The starting design is a 73-residue minibinder modelled against a DUF5020 domain-containing protein from unclassified Bacteroidota. Structures and outcomes here are all computed: each effect reflects how a structure prediction model rates the interface.

Target: MKTLVFLSSFLISVSLSAQNIQLHYDFGKDRKFFTATLEMFKPDTLGSTFWFVDLDYSSNFDFDGEFRSMSAAYWEISREFYIPGIKKIKGIEQLAFHIEYNDGFGAGRDTASNIMTAFTFNSVFLTGFSYPIRIGNTVFATMLLCRLPRGLDDPDFQFTTTWFQPVWKNRILLTGFIDVWSQDKIGNRDEKEIVFQSEPQIWFMITPKIAVGGEVEIDKNFPVGPADWQFIPTLGLRWEF

Starting design: QEYYINLNDLLSKYYKITVGRNVKEEDLDEKIDKADEVIEKAMKGEKVEIEEPALRRIIMGNRIIYIAIEPLN

Co-folded model of the target and the binder:
């Protein structure tokens, strides 16, 4: 039966479905802090589950020059479902249903009161479809999603594609994502803007479970930070456990 | 005693809150000043009628973040 598709999509995902934690030093102009990421990908007989938590250690609060405390946490959880009978429909044999929830919070110094102030990011429910697209030897899990931000009346759209490609006999991992989504402009809800974010990563395996590497975060109109194109490199450690 | 202020707990009864950044608004200072009134009244349990977004500026690490405060409807 479809052994090649199984090997290229499932076996790569299954063999690398363990949890991992990453520690990055962010060299960006307005960054210069540590971030941590915990993430998990787990396929099963009904589909897959993916989640991550990003933690920023960028607090303005400083204890005698110690490592800065956490100032933000952002997380996503998604579930994909294989669609019963979909393999019988030519052209969409691998279509999957996708649901997702994004949430988080941050804290910083209010410039008017000079008091540390906490706030939540607007949580987002997403739903839509996912399809694996092969380009060369790499599979891109590609998604078209409807975004439903909490507290906003108008839905938005999101395009996402992700890759996870070991190369050089599993000595190097190339992984990352591209997200493009719509949102309301601040101060003018009659207009939309398009947000771009991508985080291509490269990891050099020191052991089968420990890597050194990093990413470049590439942003335009991202909700946190400058609106202009940003190119934000990191250096990091990755541990699969 | 010093505490963090939680803007969502304070404001969500009366307003929508959206995290944003970098606005090209000529009236940025006025919108920031309006947020002072909105928050002061909310501390007393009172709503301020607003037509345009009020903005609160937060420094998170080295990054500037604007919080937009908008009417619920």
């Amino acid at each position: 039966m479809k052994t090649l598709v199984f090997l290229s999509s499932f076996l790569i995902s299954v063999s690398l479905s363990a949890q991992n934690i990453q520690l990055h030093y962010d060299f960006g102009k307005d960054r210069k802090f540590f971030t941590a990421t915990l993430e998990m990908f787990k396929p099963d007989t009904l589909g897959s589950t993916f989640w991550f938590v990003d933690l920023d250690y960028s607090s303005n609060f400083d204890f005698d020059g110690e490592f800065r405390s956490m100032s933000a946490a952002y997380w996503e959880i998604s579930r994909e479902f294989y669609i019963p009978g979909i393999k019988k429909i030519k052209g969409i044999e691998q279509l999957a249903f996708h649901i997702e929830y994004n949430d988080g919070f941050g804290a910083g110094r209010d410039t008017a009161s000079n008091i540390m102030t906490a706030f939540t990011f607007n949580s987002v429910f997403l739903t839509g479809f996912s399809y694996p697209i092969r380009i060369g030897n790499t599979v891109f899990a590609t998604m078209l999603l409807c975004r439903l931000p909490r507290g906003l009346d108008d839905p938005d759209f999101q395009f996402t594609t992700t890759w996870f490609q070991p190369v050089w006999k599993n000595r190097i991992l190339l992984t990352g994502f591209i997200d493009v989504w719509s949102q309301d402009k601040i101060g003018n809800r009659d207009e939309k803007e398009i947000v771009f974010q991508s985080e291509p990563q490269i990891w050099f395996m020191i052991t089968p479970k420990i890597a050194v590497g990093g990413e470049v975060e590439i942003d335009k109109n991202f909700p946190v930070g400058p609106a202009d194109w940003q190119f934000i490199p990191t250096l990091g450690l990755r541990w699969e456990f | 005693q010093e505490y963090y202020i939680n803007l969502n707990d304070l404001l969500s009864k009366y307003y929508k809150i959206t995290v944003g950044r970098n606005v090209k608004e000529e009236d940025l200072d006025e919108k920031i000043d309006k947020a002072d009134e909105v928050i002061e009244k909310a501390m007393k349990g009172e709503k301020v009628e607003i037509e345009e977004p009020a903005l609160r500026r937060i420094i998170m690490g080295n990054r500037i973040i604007y919080i937009a405060i908008e009417p619920l409807n």

The binder's N-terminal residues and second strand form backbone hydrogen bonds along the target strands spanning G106 to T120. Binder V19, I65 and I67 meet target F119, while the loop from binder M60 to R63 reaches toward target R31, F33 and S58. Each candidate alters the baseline, the best design so far.

## Candidate 1: G20K/E70P

G20K/E70P scores far below the baseline. Binder G20, in strand 1, only grazes target I186 and P223, and binder E70, in strand 3, grazes target R189. The candidate cannot be placed reliably, and such faint contacts do not explain the loss. Proline may disrupt the strand, or lysine may need room that glycine does not.

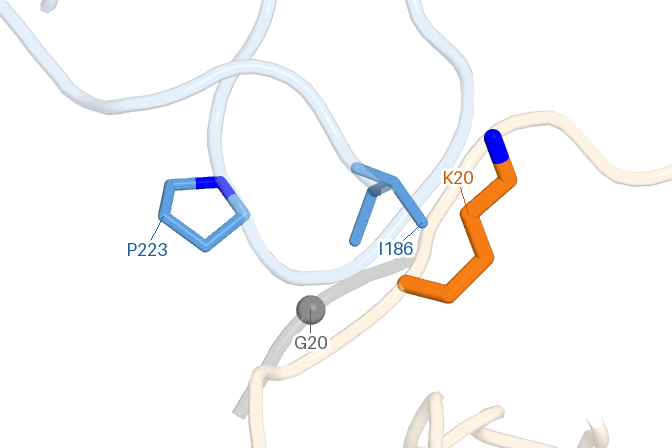
G20K near target I186 and P223, with the old side chain gray, the new one orange and target residues blue. Only one of the repeated predictions is pictured each time, with dashes for its possible hydrogen bonds; the text goes by what most predictions agree on, which may be fewer bonds.

## Candidate 2: I58Q/M60L

The predicted effect of I58Q/M60L is negative. Binder I58, in strand 2, rests against target G108, D110 and T117, and loop residue M60 against target S71 and A72. The new binding mode is uncertain. A polar amide may suit the first site poorly, or branched leucine may lack methionine's reach.

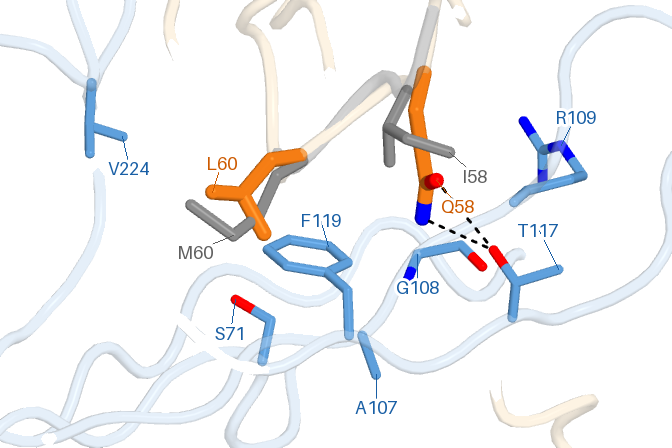
I58Q/M60L with target S71, G108, T117 and F119.

## Candidate 3: N6I/I17L/V19H

N6I/I17L/V19H scores below the baseline. Binder N6 hardly meets target A118. In binder strand 1, the I17 backbone hydrogen-bonds to target N122, and V19 lies against target F119 and F121. No dependable placement emerges, though histidine is plausibly too large or polar for this aromatic patch.

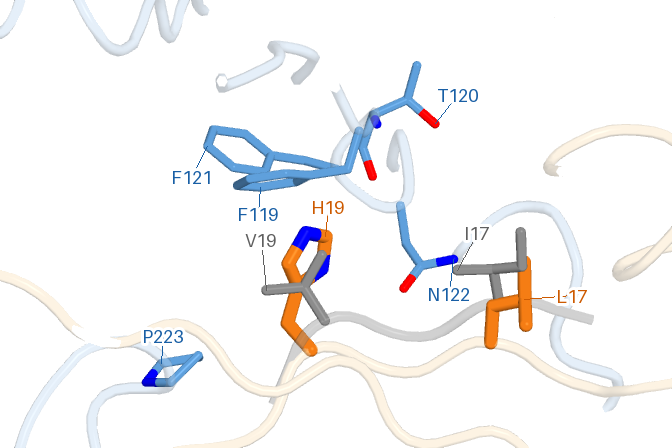
I17L/V19H with target F119, F121 and N122.

## Candidate 4: K16T/R57L

For K16T/R57L, the predicted effect is strongly negative. Binder K16 lies against target R189 despite their like charges, and binder R57 contacts and hydrogen-bonds to target T111. The candidate's position is unresolved. Both replacements remove a long, charged side chain, and either could be responsible.

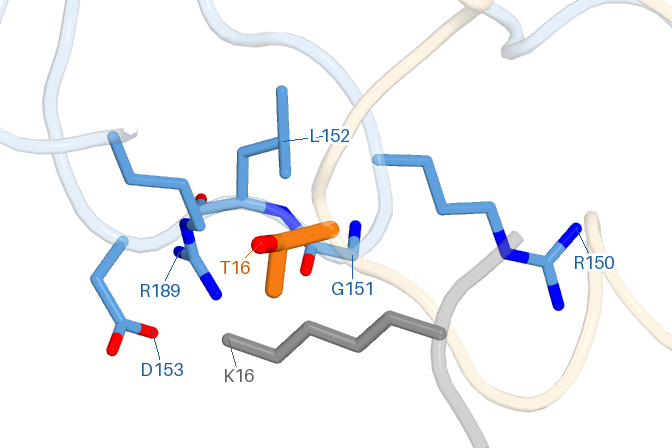
K16T, overlaid on the earlier design's pose, near target L152 and R189.

## Candidate 5: R56S/G61L

R56S/G61L also scores below the baseline. Binder R56, in strand 2, forms a salt bridge with target D110, while the backbone of binder G61 hydrogen-bonds to target S58 and N60. The model offers no trustworthy arrangement, but this close-fitting loop may depend on glycine's small size and flexibility.

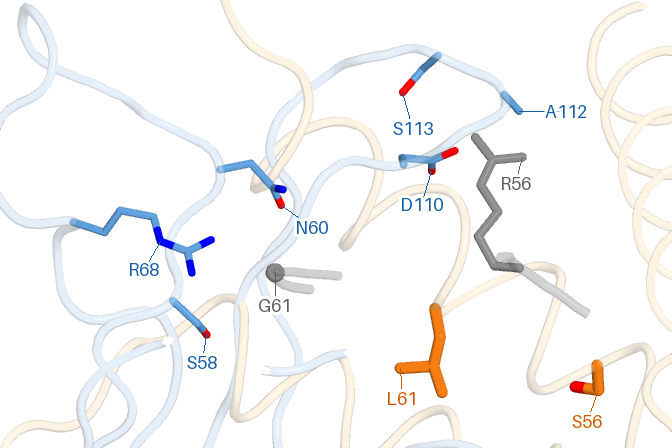
R56S/G61L, overlaid on the earlier design's pose, with target S58, N60 and D110.

## Candidate 6: Y4A/P71A

Y4A/P71A scores about level with the baseline and is not kept. Binder Y4 covers target A107, M116 and T117, whereas alanine only brushes target A118. Binder position 71 loses a marginal contact with target R189. Backbone bonds to target A118 disappear, while binder T18 and R21 gain contacts. The tyrosine ring appears dispensable.

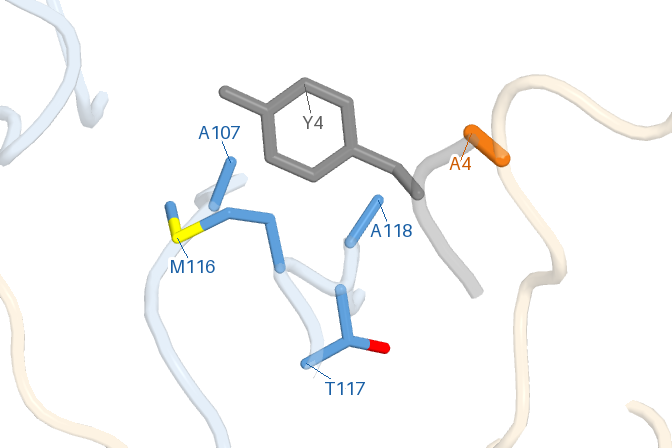
Y4A with target A107, M116, T117 and A118.

## Candidate 7: D36K/N62D

The predicted effect of D36K/N62D is neutral, so the baseline stays. In binder helix 2, K36 meets target A112 more fully than aspartate does. Binder D62 trades a hydrogen bond to the target R31 backbone for a salt bridge with target R68. Binder L7 and N8 lose hydrogen bonds, perhaps offsetting these gains.

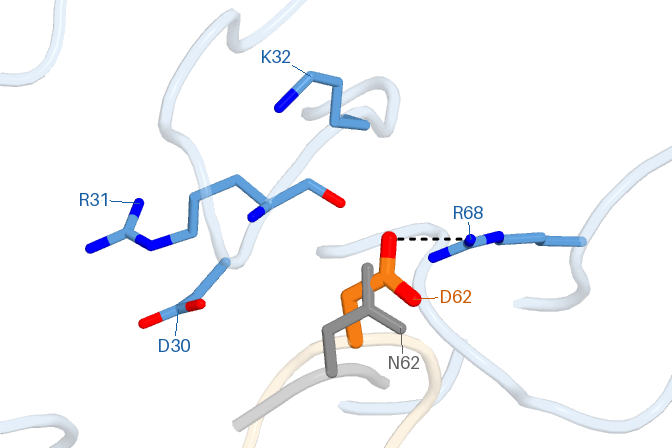
N62D with target D30, R31 and R68.

## Candidate 8: L7F/R21E/G61S

L7F/R21E/G61S scores far below the baseline. Binder L7, in helix 1, sits against target T117 and bonds through its backbone to A118. Binder R21 lies along target N221 to P223. With no reliable complex to inspect, extra bulk at 7, charge reversal at 21 and another loss of glycine at 61 all remain possible causes.

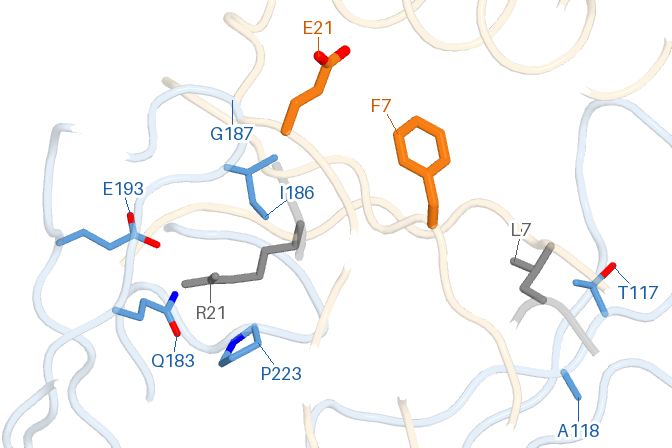
L7F/R21E, overlaid on the earlier design's pose, with target T117, A118 and P223.

## Candidate 9: Y4M/I59D

Y4M/I59D scores above the baseline and replaces it. Binder M4 keeps tyrosine's contacts and adds target F61 and A118, suggesting that a flexible nonpolar chain follows this surface better than a rigid ring. Binder D59 loses isoleucine's contact with target T111 but retains the backbone pairing with target R109. Binder M60 also reaches target F119. Neither replacement is tested alone.

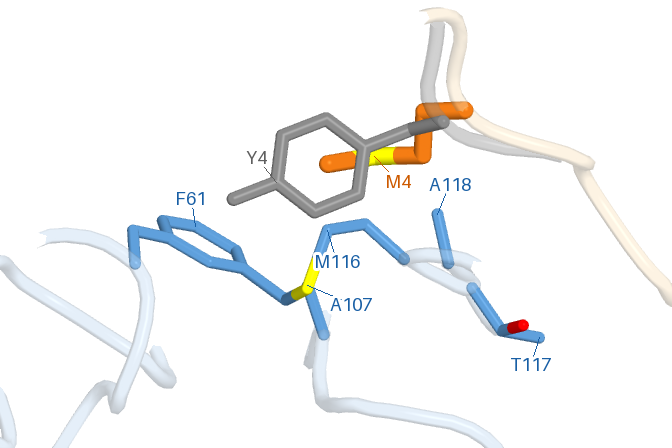
Y4M with target F61, A107, M116, T117 and A118.

## Candidate 10: M4Y/V19P

With M4Y/V19P, the predicted effect is negative. Restoring tyrosine at binder position 4 loses the contact with target F61. Binder P19 keeps target F121 but gives up F119 and a backbone hydrogen bond to N122. Binder N8 also loses contacts with target T120. The decline could come from either replacement or their combination.

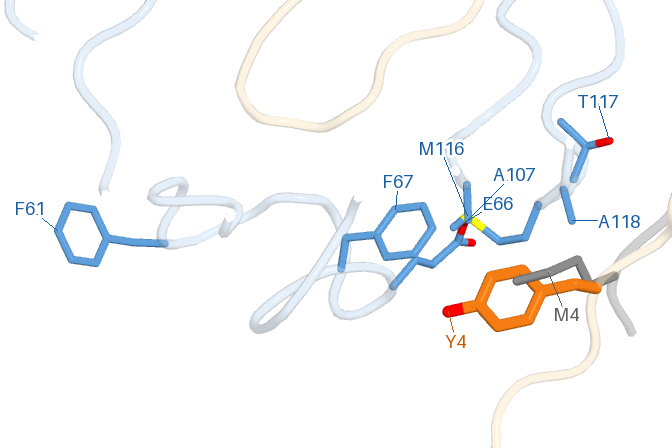
M4Y with target F61, A107, M116 and T117.

## Candidate 11: K16R/R63Q

K16R/R63Q has a positive predicted effect and becomes the baseline. Binder R16 preserves lysine's salt bridge with target D184 and lies more fully against D184 and R189. Binder Q63 removes a positive charge near target R31 and adds contact with target F33, while neighboring binder N62 gains hydrogen bonds to target R31, K32 and R68. A neutral amide plausibly suits this basic patch better.

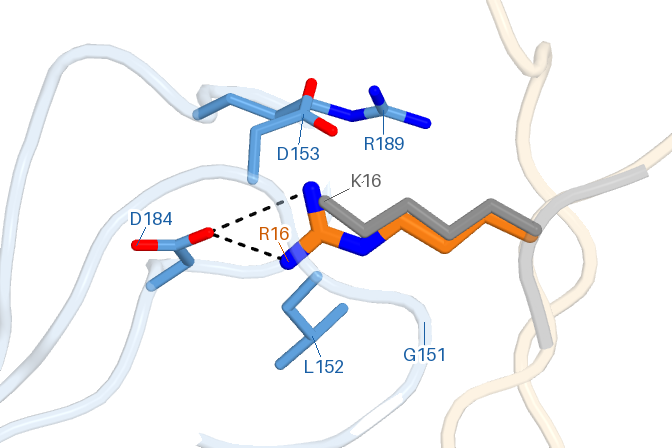
K16R with target L152, D184 and R189.

## Candidate 12: R56L/N73H

R56L/N73H scores far below the baseline. Leucine cannot maintain binder R56's salt bridge with target D110, and terminal binder N73 has only fleeting contact with target R189. The candidate has no credible placement, so the result does not establish that the salt bridge is necessary.

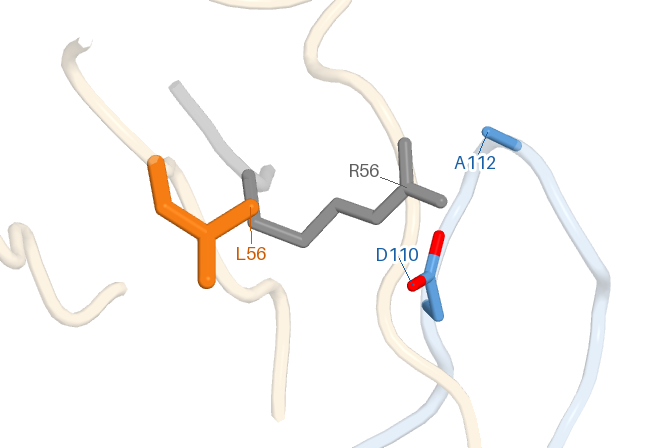
R56L, overlaid on the earlier design's pose, with target D110 and A112.

## Candidate 13: D36N/L55Y/R56L

D36N/L55Y/R56L scores above the baseline and is carried forward. Binder N36 settles against target A112, Y55 newly brushes target I186, and L56 only skims target D110. Binder L7 gains contact with target F119. The salt bridge is therefore dispensable here. Removing the binder's negative charge at 36 may make the arginine less necessary near target D110, although no candidate isolates this.

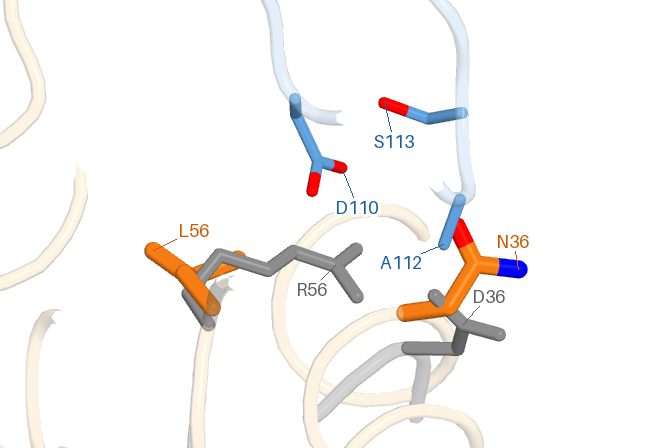
D36N/R56L with target D110, A112 and S113.

## Candidate 14: V19P/I65A/N73H

The predicted effect of V19P/I65A/N73H is positive, and all three replacements enter the baseline. Binder P19 again loses the bond to target N122, but now touches both F119 and F121. Binder A65 largely withdraws from target F119 and leaves V224, while H73 stays peripheral. These contacts do not readily explain the gain. V19P and N73H each appear in a lower-scoring candidate too, so their context seems to matter.

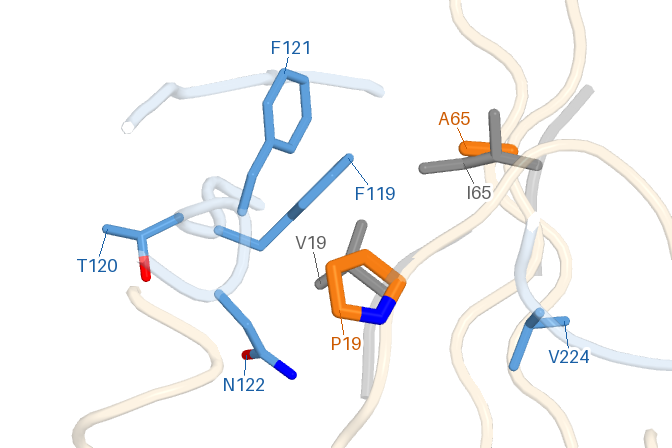
V19P/I65A with target F119, F121, N122 and V224.

## Candidate 15: I5F/L7I/Q63S

I5F/L7I/Q63S scores far below the baseline. Binder F5 and I7 retain their predecessors' contacts along target I115 to F119, including the backbone bonds. Binder S63 still touches target F33 but loses glutamine's contact with target S58 and its hydrogen bond to target D56. Serine may be too short, though poorer fit at 5 or 7 could contribute.

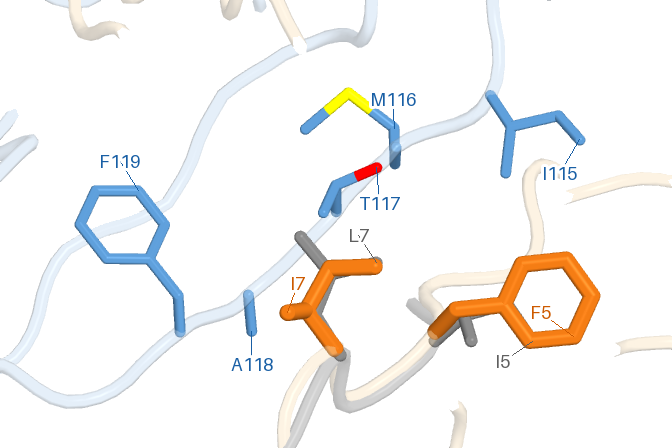
I5F/L7I along target I115 to F119.

## What the target asks of a binder

Candidate 14 is the best design overall. It scores far above the start, with a confidently predicted interface, and carries Y4M/K16R/V19P/D36N/L55Y/R56L/I59D/R63Q/I65A/N73H.

Final design: QEYMINLNDLLSKYYRITPGRNVKEEDLDEKIDKANEVIEKAMKGEKVEIEEPAYLRIDMGNQIAYIAIEPLH

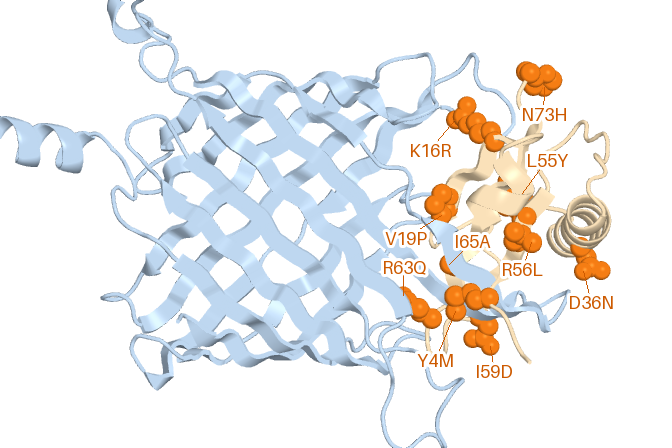
The whole final complex, with the target pale blue, the binder pale orange and side chains that differ from the start as orange spheres.

The predictions favor backbone pairing along the target's strands: binder I5 and L7 with target M116 and A118, and binder R57 and D59 with target T111 and R109. Around this framework they favor nonpolar contacts, with flexible methionine at binder position 4 and binder L7, P19, I58, M60 and I67 gathered around target F119.

At the polar edges, they favor arginine at binder position 16 beside target D184, and neutral amides at binder positions 62 and 63 beside target R31, R68 and D56. Binder R21 forms salt bridges with target E217 and D219 in the final model, so a positive charge there looks worth keeping.

The predictions argue against replacing binder G20 or G61, reshaping I5 or L7, putting polar side chains at 19 or 58, or shortening the side chains at 16 or 63. Every candidate combines replacements, so each of these preferences is an inference that may depend on the surrounding sequence.